Mutating a minibinder against a Staphylococcus aureus adenylyltransferase

The target is the probable nicotinate-nucleotide adenylyltransferase of Staphylococcus aureus.

Target sequence: MKKIVLYGGQFNPIHTAHMIVASEVFHELQPDEFYFLPSFMSPLKKHNNFIDVQHRLTMIQMIIDELGFGDICDDEIKRGGQSYTYDTIKAFKEQHKDSELYFVIGTDQYNQLEKWYQIEYLKEMVTFVVVNRDKNSQNVENAMIAIQIPRVDISSTMIRQRVSEGKSIQVLVPKSVENYIKGEGLYEH

Starting binder: MLTEKEELQKRFEDVASILESKKLADDEQVRDYREKAETQSLEEFKEFLREEGVEEEYIEMLR

All structures and binding outcomes here are computed predictions, and none comes from an assay.

1. Problem: The starting binder is our baseline, the design to beat. Its loop residue Ala25 only grazes target Gln10. If p.Ala25Ile were made, would predicted binding suffer? Solution: No, it would hold steady, and the baseline stays. Isoleucine also just brushes Gln10, so the extra bulk seems to find little use.

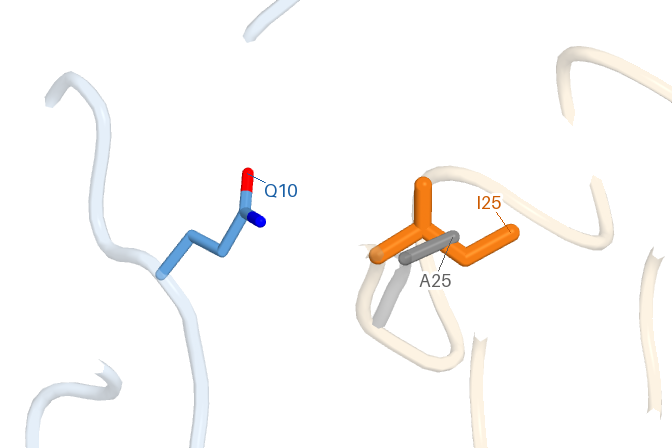
p.Ala25Ile beside target Gln10, with the old side chain gray, the new one orange and target residues blue. Only one of the repeated predictions is pictured each time, with dashes for its possible hydrogen bonds; a bond that most other predictions lack is treated as absent in the text.

2. Problem: Binder Glu52, in helix 3, hardly reaches target Lys45. Does p.Glu52Met leave the target bound more firmly in the model than the baseline does? Solution: No, less firmly, as predicted. No reliable bound arrangement emerges, and so faint an original contact does not explain the decline.

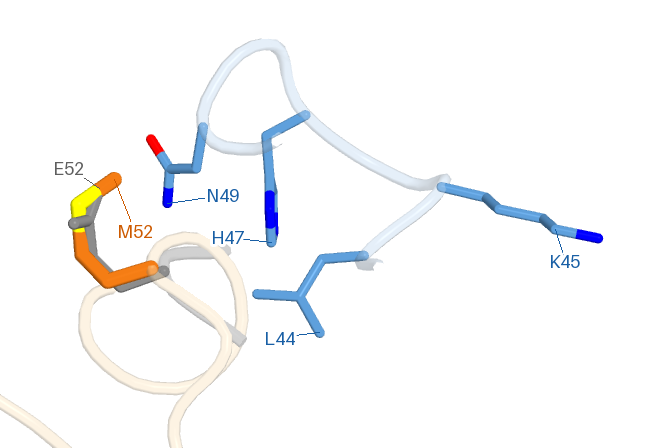
p.Glu52Met with target Leu44, Lys45, His47 and Asn49.

3. Problem: Neighboring binder Glu51 has no consistent contact with the target. Is p.Glu51Asp worth pursuing for binding? Solution: Not for binding, which is predicted to be about the same; the baseline stays. Aspartate keeps the charge and only skims target Asn48, so length probably matters little here.

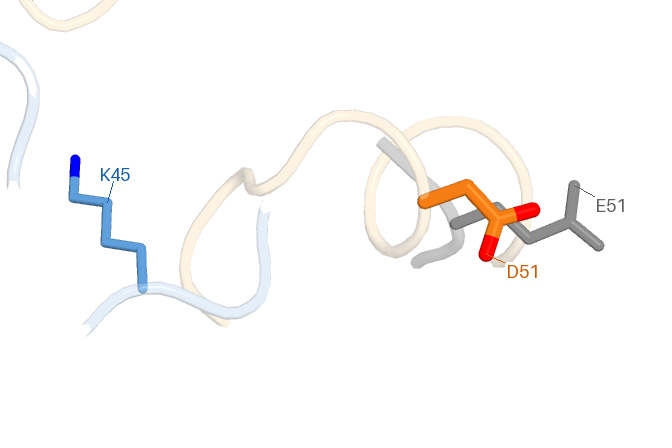
p.Glu51Asp near target Lys45.

4. Problem: Binder Lys22, at the end of helix 1, rests against target Tyr84. Does p.Lys22Asp reduce the binder's predicted hold? Solution: Yes, the modelled hold is reduced. The complex becomes too uncertain to read contacts from. Lysine's long hydrocarbon stem can lie against an aromatic ring, which short aspartate probably cannot match.

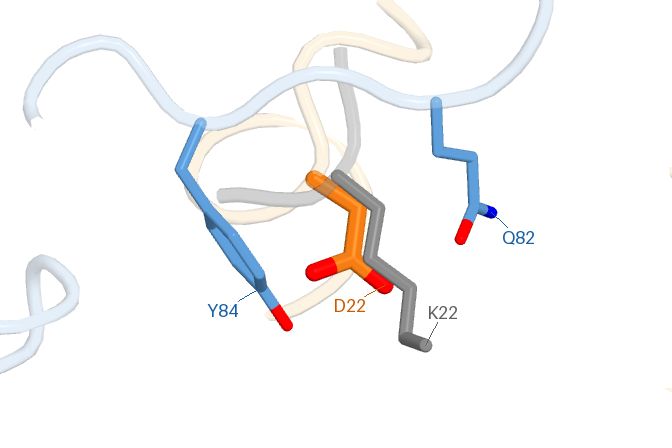
p.Lys22Asp with target Gln82 and Tyr84.

5. Problem: Binder Glu28, in helix 2, hydrogen-bonds to target His15 and Ser156 and lies against Ser155 and Ser156. If we introduced p.Glu28Asp, should we expect improvement? Solution: Yes, improvement is expected, and this becomes the baseline. Aspartate forms a salt bridge with target Arg133 and sits against Ile154 and Ser155. The shorter acid may fit this spot more easily; the bridge does not persist in later models, so it is a doubtful explanation.

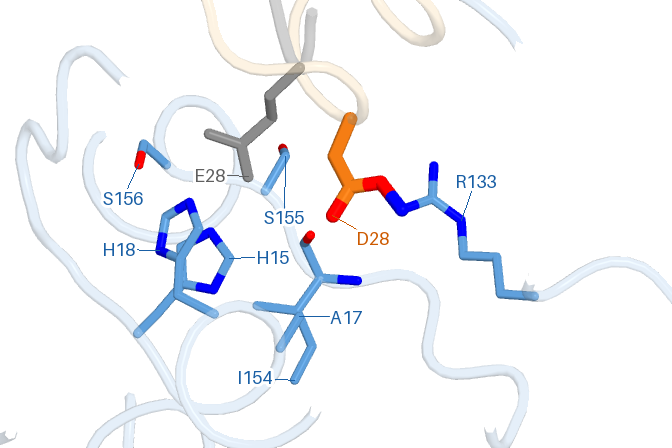
p.Glu28Asp with target His15, Arg133, Ile154, Ser155 and Ser156.

6. Problem: Binder Arg31, in helix 2, forms salt bridges with target Asp108 and Asp134, despite the like charge of target Arg133 nearby. Is p.Arg31Lys tolerated without loss of predicted affinity? Solution: No, predicted affinity falls sharply. Lysine gives up both bridges, pairing instead with target Asp153 near the positive Arg151. Arginine's broad guanidinium group seems better able to span two acids.

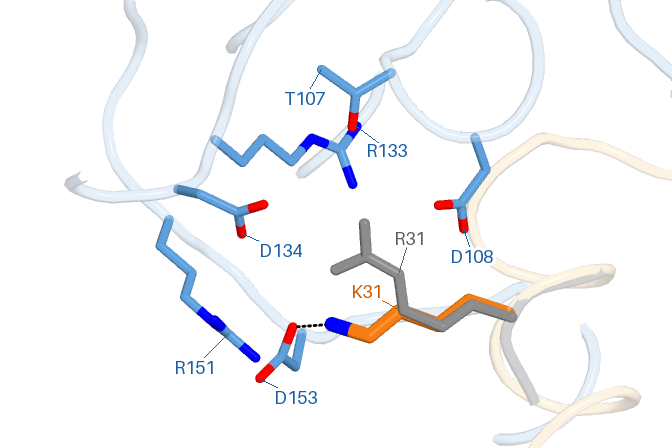
p.Arg31Lys with target Asp108, Arg133, Asp134, Arg151 and Asp153.

7. Problem: Binder Glu13, in helix 1, hydrogen-bonds to target Gln112. If p.Glu13Asp were made, would predicted binding suffer? Solution: No, it would improve greatly, and this becomes the baseline. Aspartate keeps the bond and also nestles against Gln112, while binder Arg31 gains a hydrogen bond to target Thr107. A shorter, less flexible side chain may seat the helix better, though these modest changes hardly account for so large a gain.

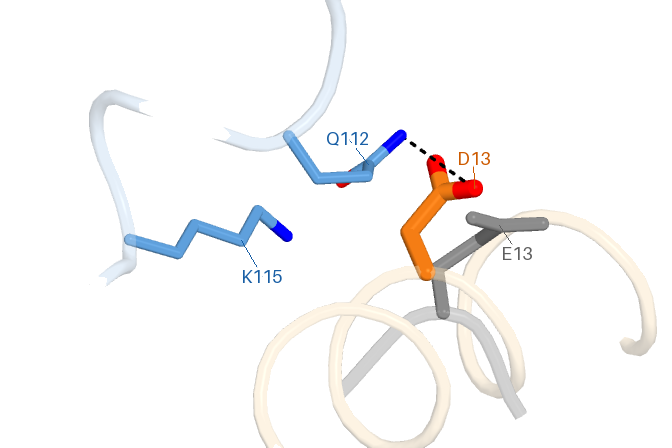
p.Glu13Asp with target Gln112 and Lys115.

8. Problem: Binder Lys23, in the loop after helix 1, lies against target Gly8, Gly9 and Leu37. It forms a salt bridge with Glu76 and hydrogen-bonds to Thr85, the Ser83 backbone and, through its own backbone, Ser39. Does p.Lys23Arg give a firmer modelled grip than the baseline? Solution: No, the predicted grip is far weaker. Arginine keeps the Glu76 bridge but loses the hydrogen bonds to Ser83 and Thr85. Its larger head probably fits poorly where lysine's compact tip meets several partners.

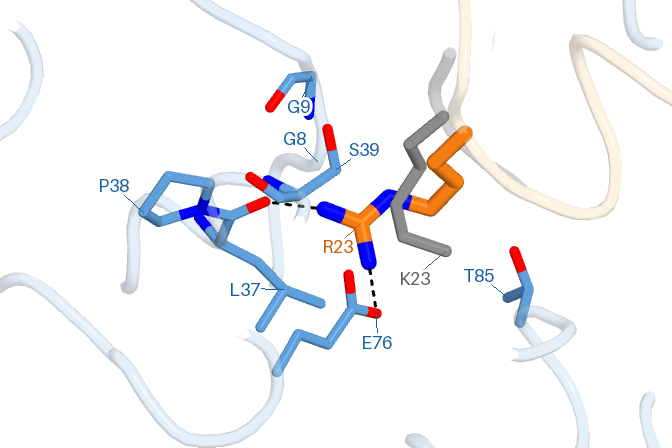
p.Lys23Arg with target Gly8, Gly9, Leu37, Ser39, Glu76 and Thr85.

9. Problem: Binder Leu24, in the same loop, leans on target Gln82, and its backbone hydrogen-bonds to Gln10. Is p.Leu24Gln worth pursuing? Solution: No, it is predicted to bind far worse. Glutamine keeps the backbone bond and adds a hydrogen bond to target Lys45, but leaves Gln82. Binder Lys23 also loses contact with target Gly8 and Gly9, suggesting that nonpolar leucine helps position the loop.

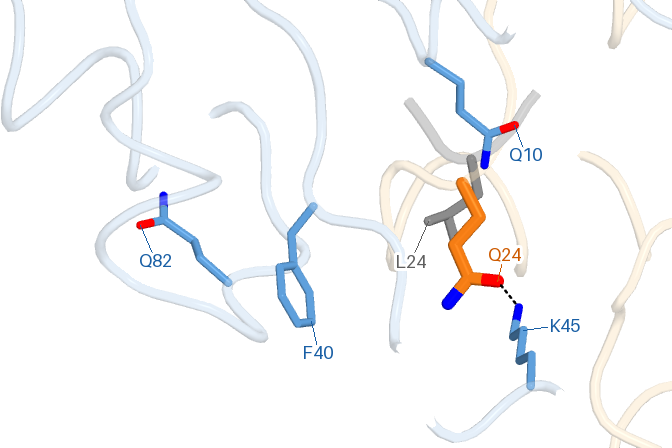
p.Leu24Gln with target Gln10, Phe40, Lys45 and Gln82.

10. Problem: Binder Tyr58, in helix 4, makes only glancing contact with target Gln82. Does p.Tyr58Thr reduce the predicted hold? Solution: Yes, the modelled hold is greatly reduced. Threonine finds no lasting target partner, but the contacts do not explain a drop this large. The aromatic ring may support the binder's own fold.

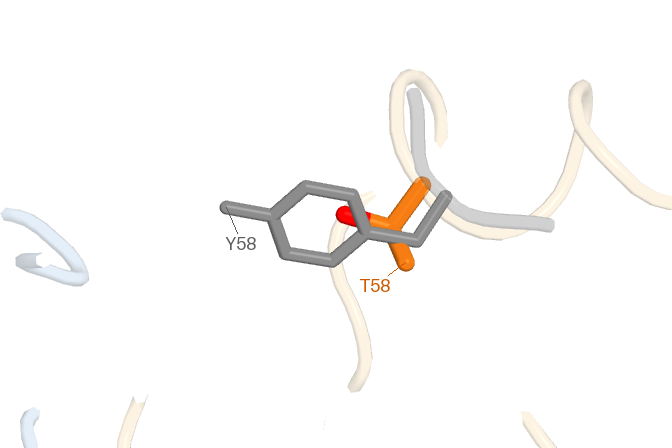
p.Tyr58Thr, with the old binder laid onto the new pose and no target residue close enough to draw.

11. Problem: Binder Glu20, in helix 1, sits against target Gln109 and Trp116, close to the negative Asp108. If we introduced p.Glu20Ser, should we expect improvement? Solution: Yes, better binding is expected, and this becomes the baseline. Serine still touches Gln109 and Trp116, and the backbone of binder Ala25 gains a hydrogen bond to target Gln109. A small neutral side chain probably helps by relieving repulsion from Asp108.

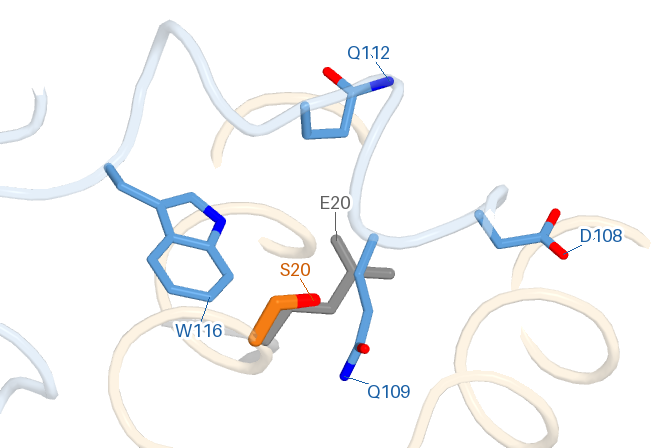
p.Glu20Ser with target Asp108, Gln109, Gln112 and Trp116.

12. Problem: Binder Lys23 still pairs with target Glu76 and hydrogen-bonds to Ser39, Ser83 and Thr85. Is p.Lys23Gln tolerated without loss of predicted affinity? Solution: No, predicted affinity drops. Glutamine keeps the Ser39 and Thr85 bonds and touches target Phe103, but loses the Glu76 bridge and the Ser83 bond. Taken with the arginine result, this suggests the site needs lysine's shape as well as its charge.

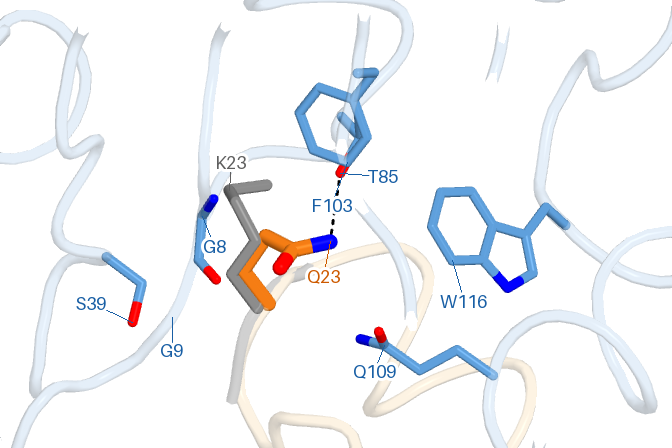
p.Lys23Gln with target Gly8, Gly9, Ser39, Thr85 and Phe103.

13. Problem: Binder Lys22 still lies against target Tyr84. If p.Lys22Ser were made, would predicted binding suffer? Solution: Yes, it would suffer badly. Serine makes a backbone-to-backbone hydrogen bond with target Ser83 but leaves Tyr84. Both neutral serine and acidic aspartate fall short, so the likely cause is losing lysine's length, its positive charge, or both.

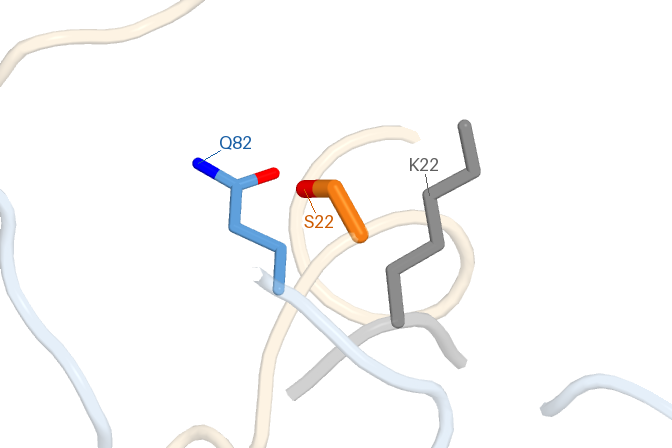
p.Lys22Ser near target Gln82, with the old binder laid onto the new pose.

14. Problem: Binder Asp26, in the loop, touches target Gly9 and Gln10 and hydrogen-bonds to His18 and the backbones of Gln10 and Phe11. Does p.Asp26Glu give a firmer modelled grip than the baseline? Solution: No, the predicted grip is weaker. Glutamate keeps those hydrogen bonds but no longer fits against Gln10, and binder Lys23 loses contact with target Gly9. The extra methylene may nudge the loop out of place.

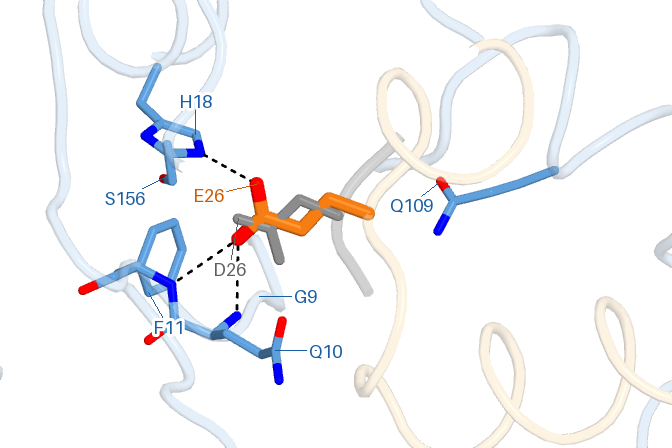
p.Asp26Glu with target Gly9, Gln10, Phe11 and His18.

15. Problem: Binder Gly53, in the loop after helix 3, scarcely meets target His47. Is p.Gly53Tyr worth pursuing? Solution: No, it is predicted to bind worse. Tyrosine reaches target Met41 and Phe50 and hydrogen-bonds to the Asn49 backbone, while binder Glu51 loses its bond to Asn49. The added contacts may not repay the loss of a turn geometry that glycine adopts easily.

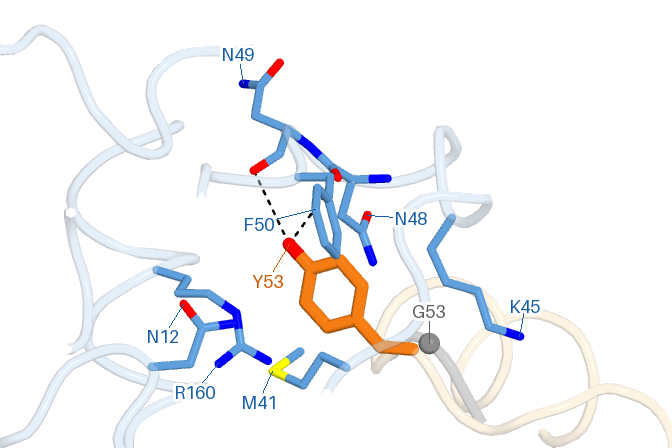
p.Gly53Tyr with target Met41, Asn49 and Phe50.

16. Problem: Binder Asp28 now touches target Ser155 and hydrogen-bonds to the Ser156 backbone. Does p.Asp28Pro reduce the predicted hold? Solution: Yes, the modelled hold is much reduced. No dependable placement on the target is found. Proline has no carboxylate to accept that bond, and its ring may distort the start of helix 2.

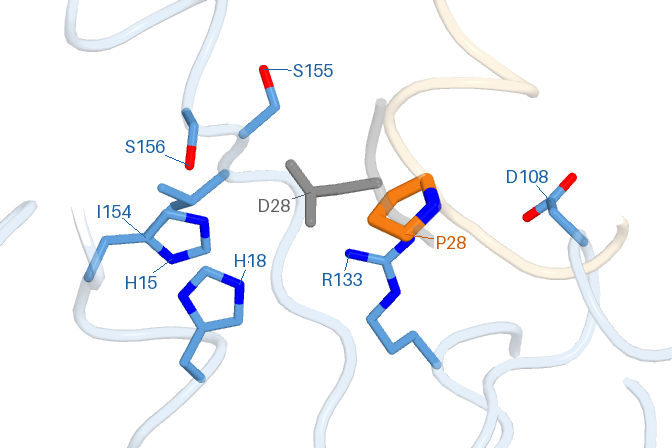
p.Asp28Pro laid onto the earlier design's pose, with target Ile154, Ser155 and Ser156.

17. Problem: Binder Asp27, opening helix 2, lies against target Gly106, Asp108 and Gln109. Despite sharing Asp108's charge, it hydrogen-bonds to the Asp108 and Gln109 backbones and forms a salt bridge with Arg133. If we introduced p.Asp27Tyr, should we expect improvement? Solution: No, expect a steep decline. Tyrosine touches target Val21, Gly106 and Arg133 but loses both hydrogen bonds and the bridge. These probably outweigh any repulsion that the aspartate brings.

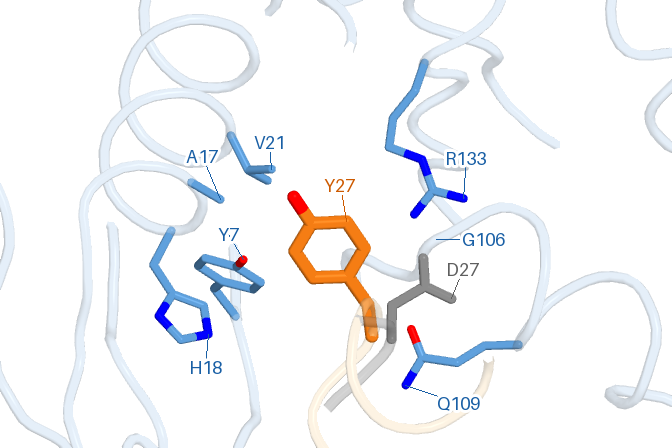
p.Asp27Tyr with target Val21, Gly106, Gln109 and Arg133.

The best design overall is design 11, carrying p.Glu13Asp/p.Glu20Ser/p.Glu28Asp. It is predicted to bind far better than the starting binder, and its interface is modelled with confidence.

Final binder: MLTEKEELQKRFDDVASILSSKKLADDDQVRDYREKAETQSLEEFKEFLREEGVEEEYIEMLR

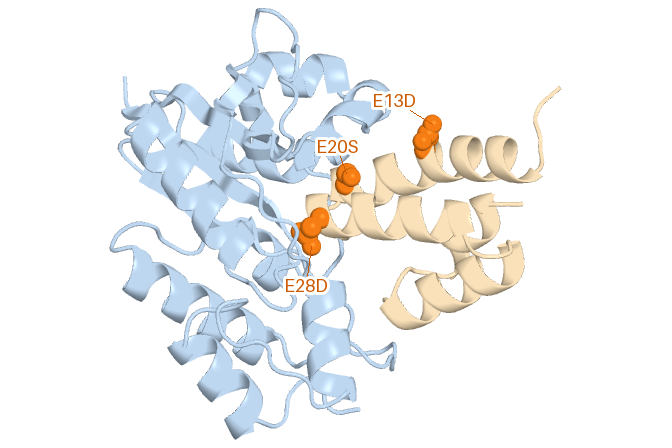
The whole final complex, with the target pale blue, the binder pale orange and the side chains that differ from the start as orange spheres.

What does this target want? The predictions favor a closely fitted, largely polar stretch from binder position 22 to 31. They favor Lys22 against target Tyr84, Lys23 reaching target Glu76, and nonpolar Leu24 against target Gln82. Short acids suit binder positions 26, 27 and 28, where they hydrogen-bond to the target's backbone, and Arg31 spans target Asp108 and Asp134. Along helix 1, the models prefer aspartate at 13 beside target Gln112 and small, neutral serine at 20 near target Asp108.

The predictions argue against treating like-charged residues as interchangeable at binder positions 23, 26 and 31, and against a short side chain at 22, tyrosine at 27 or proline at 28. They also favor keeping binder Glu52, Gly53 and Tyr58, although each had little target contact when it was mutated.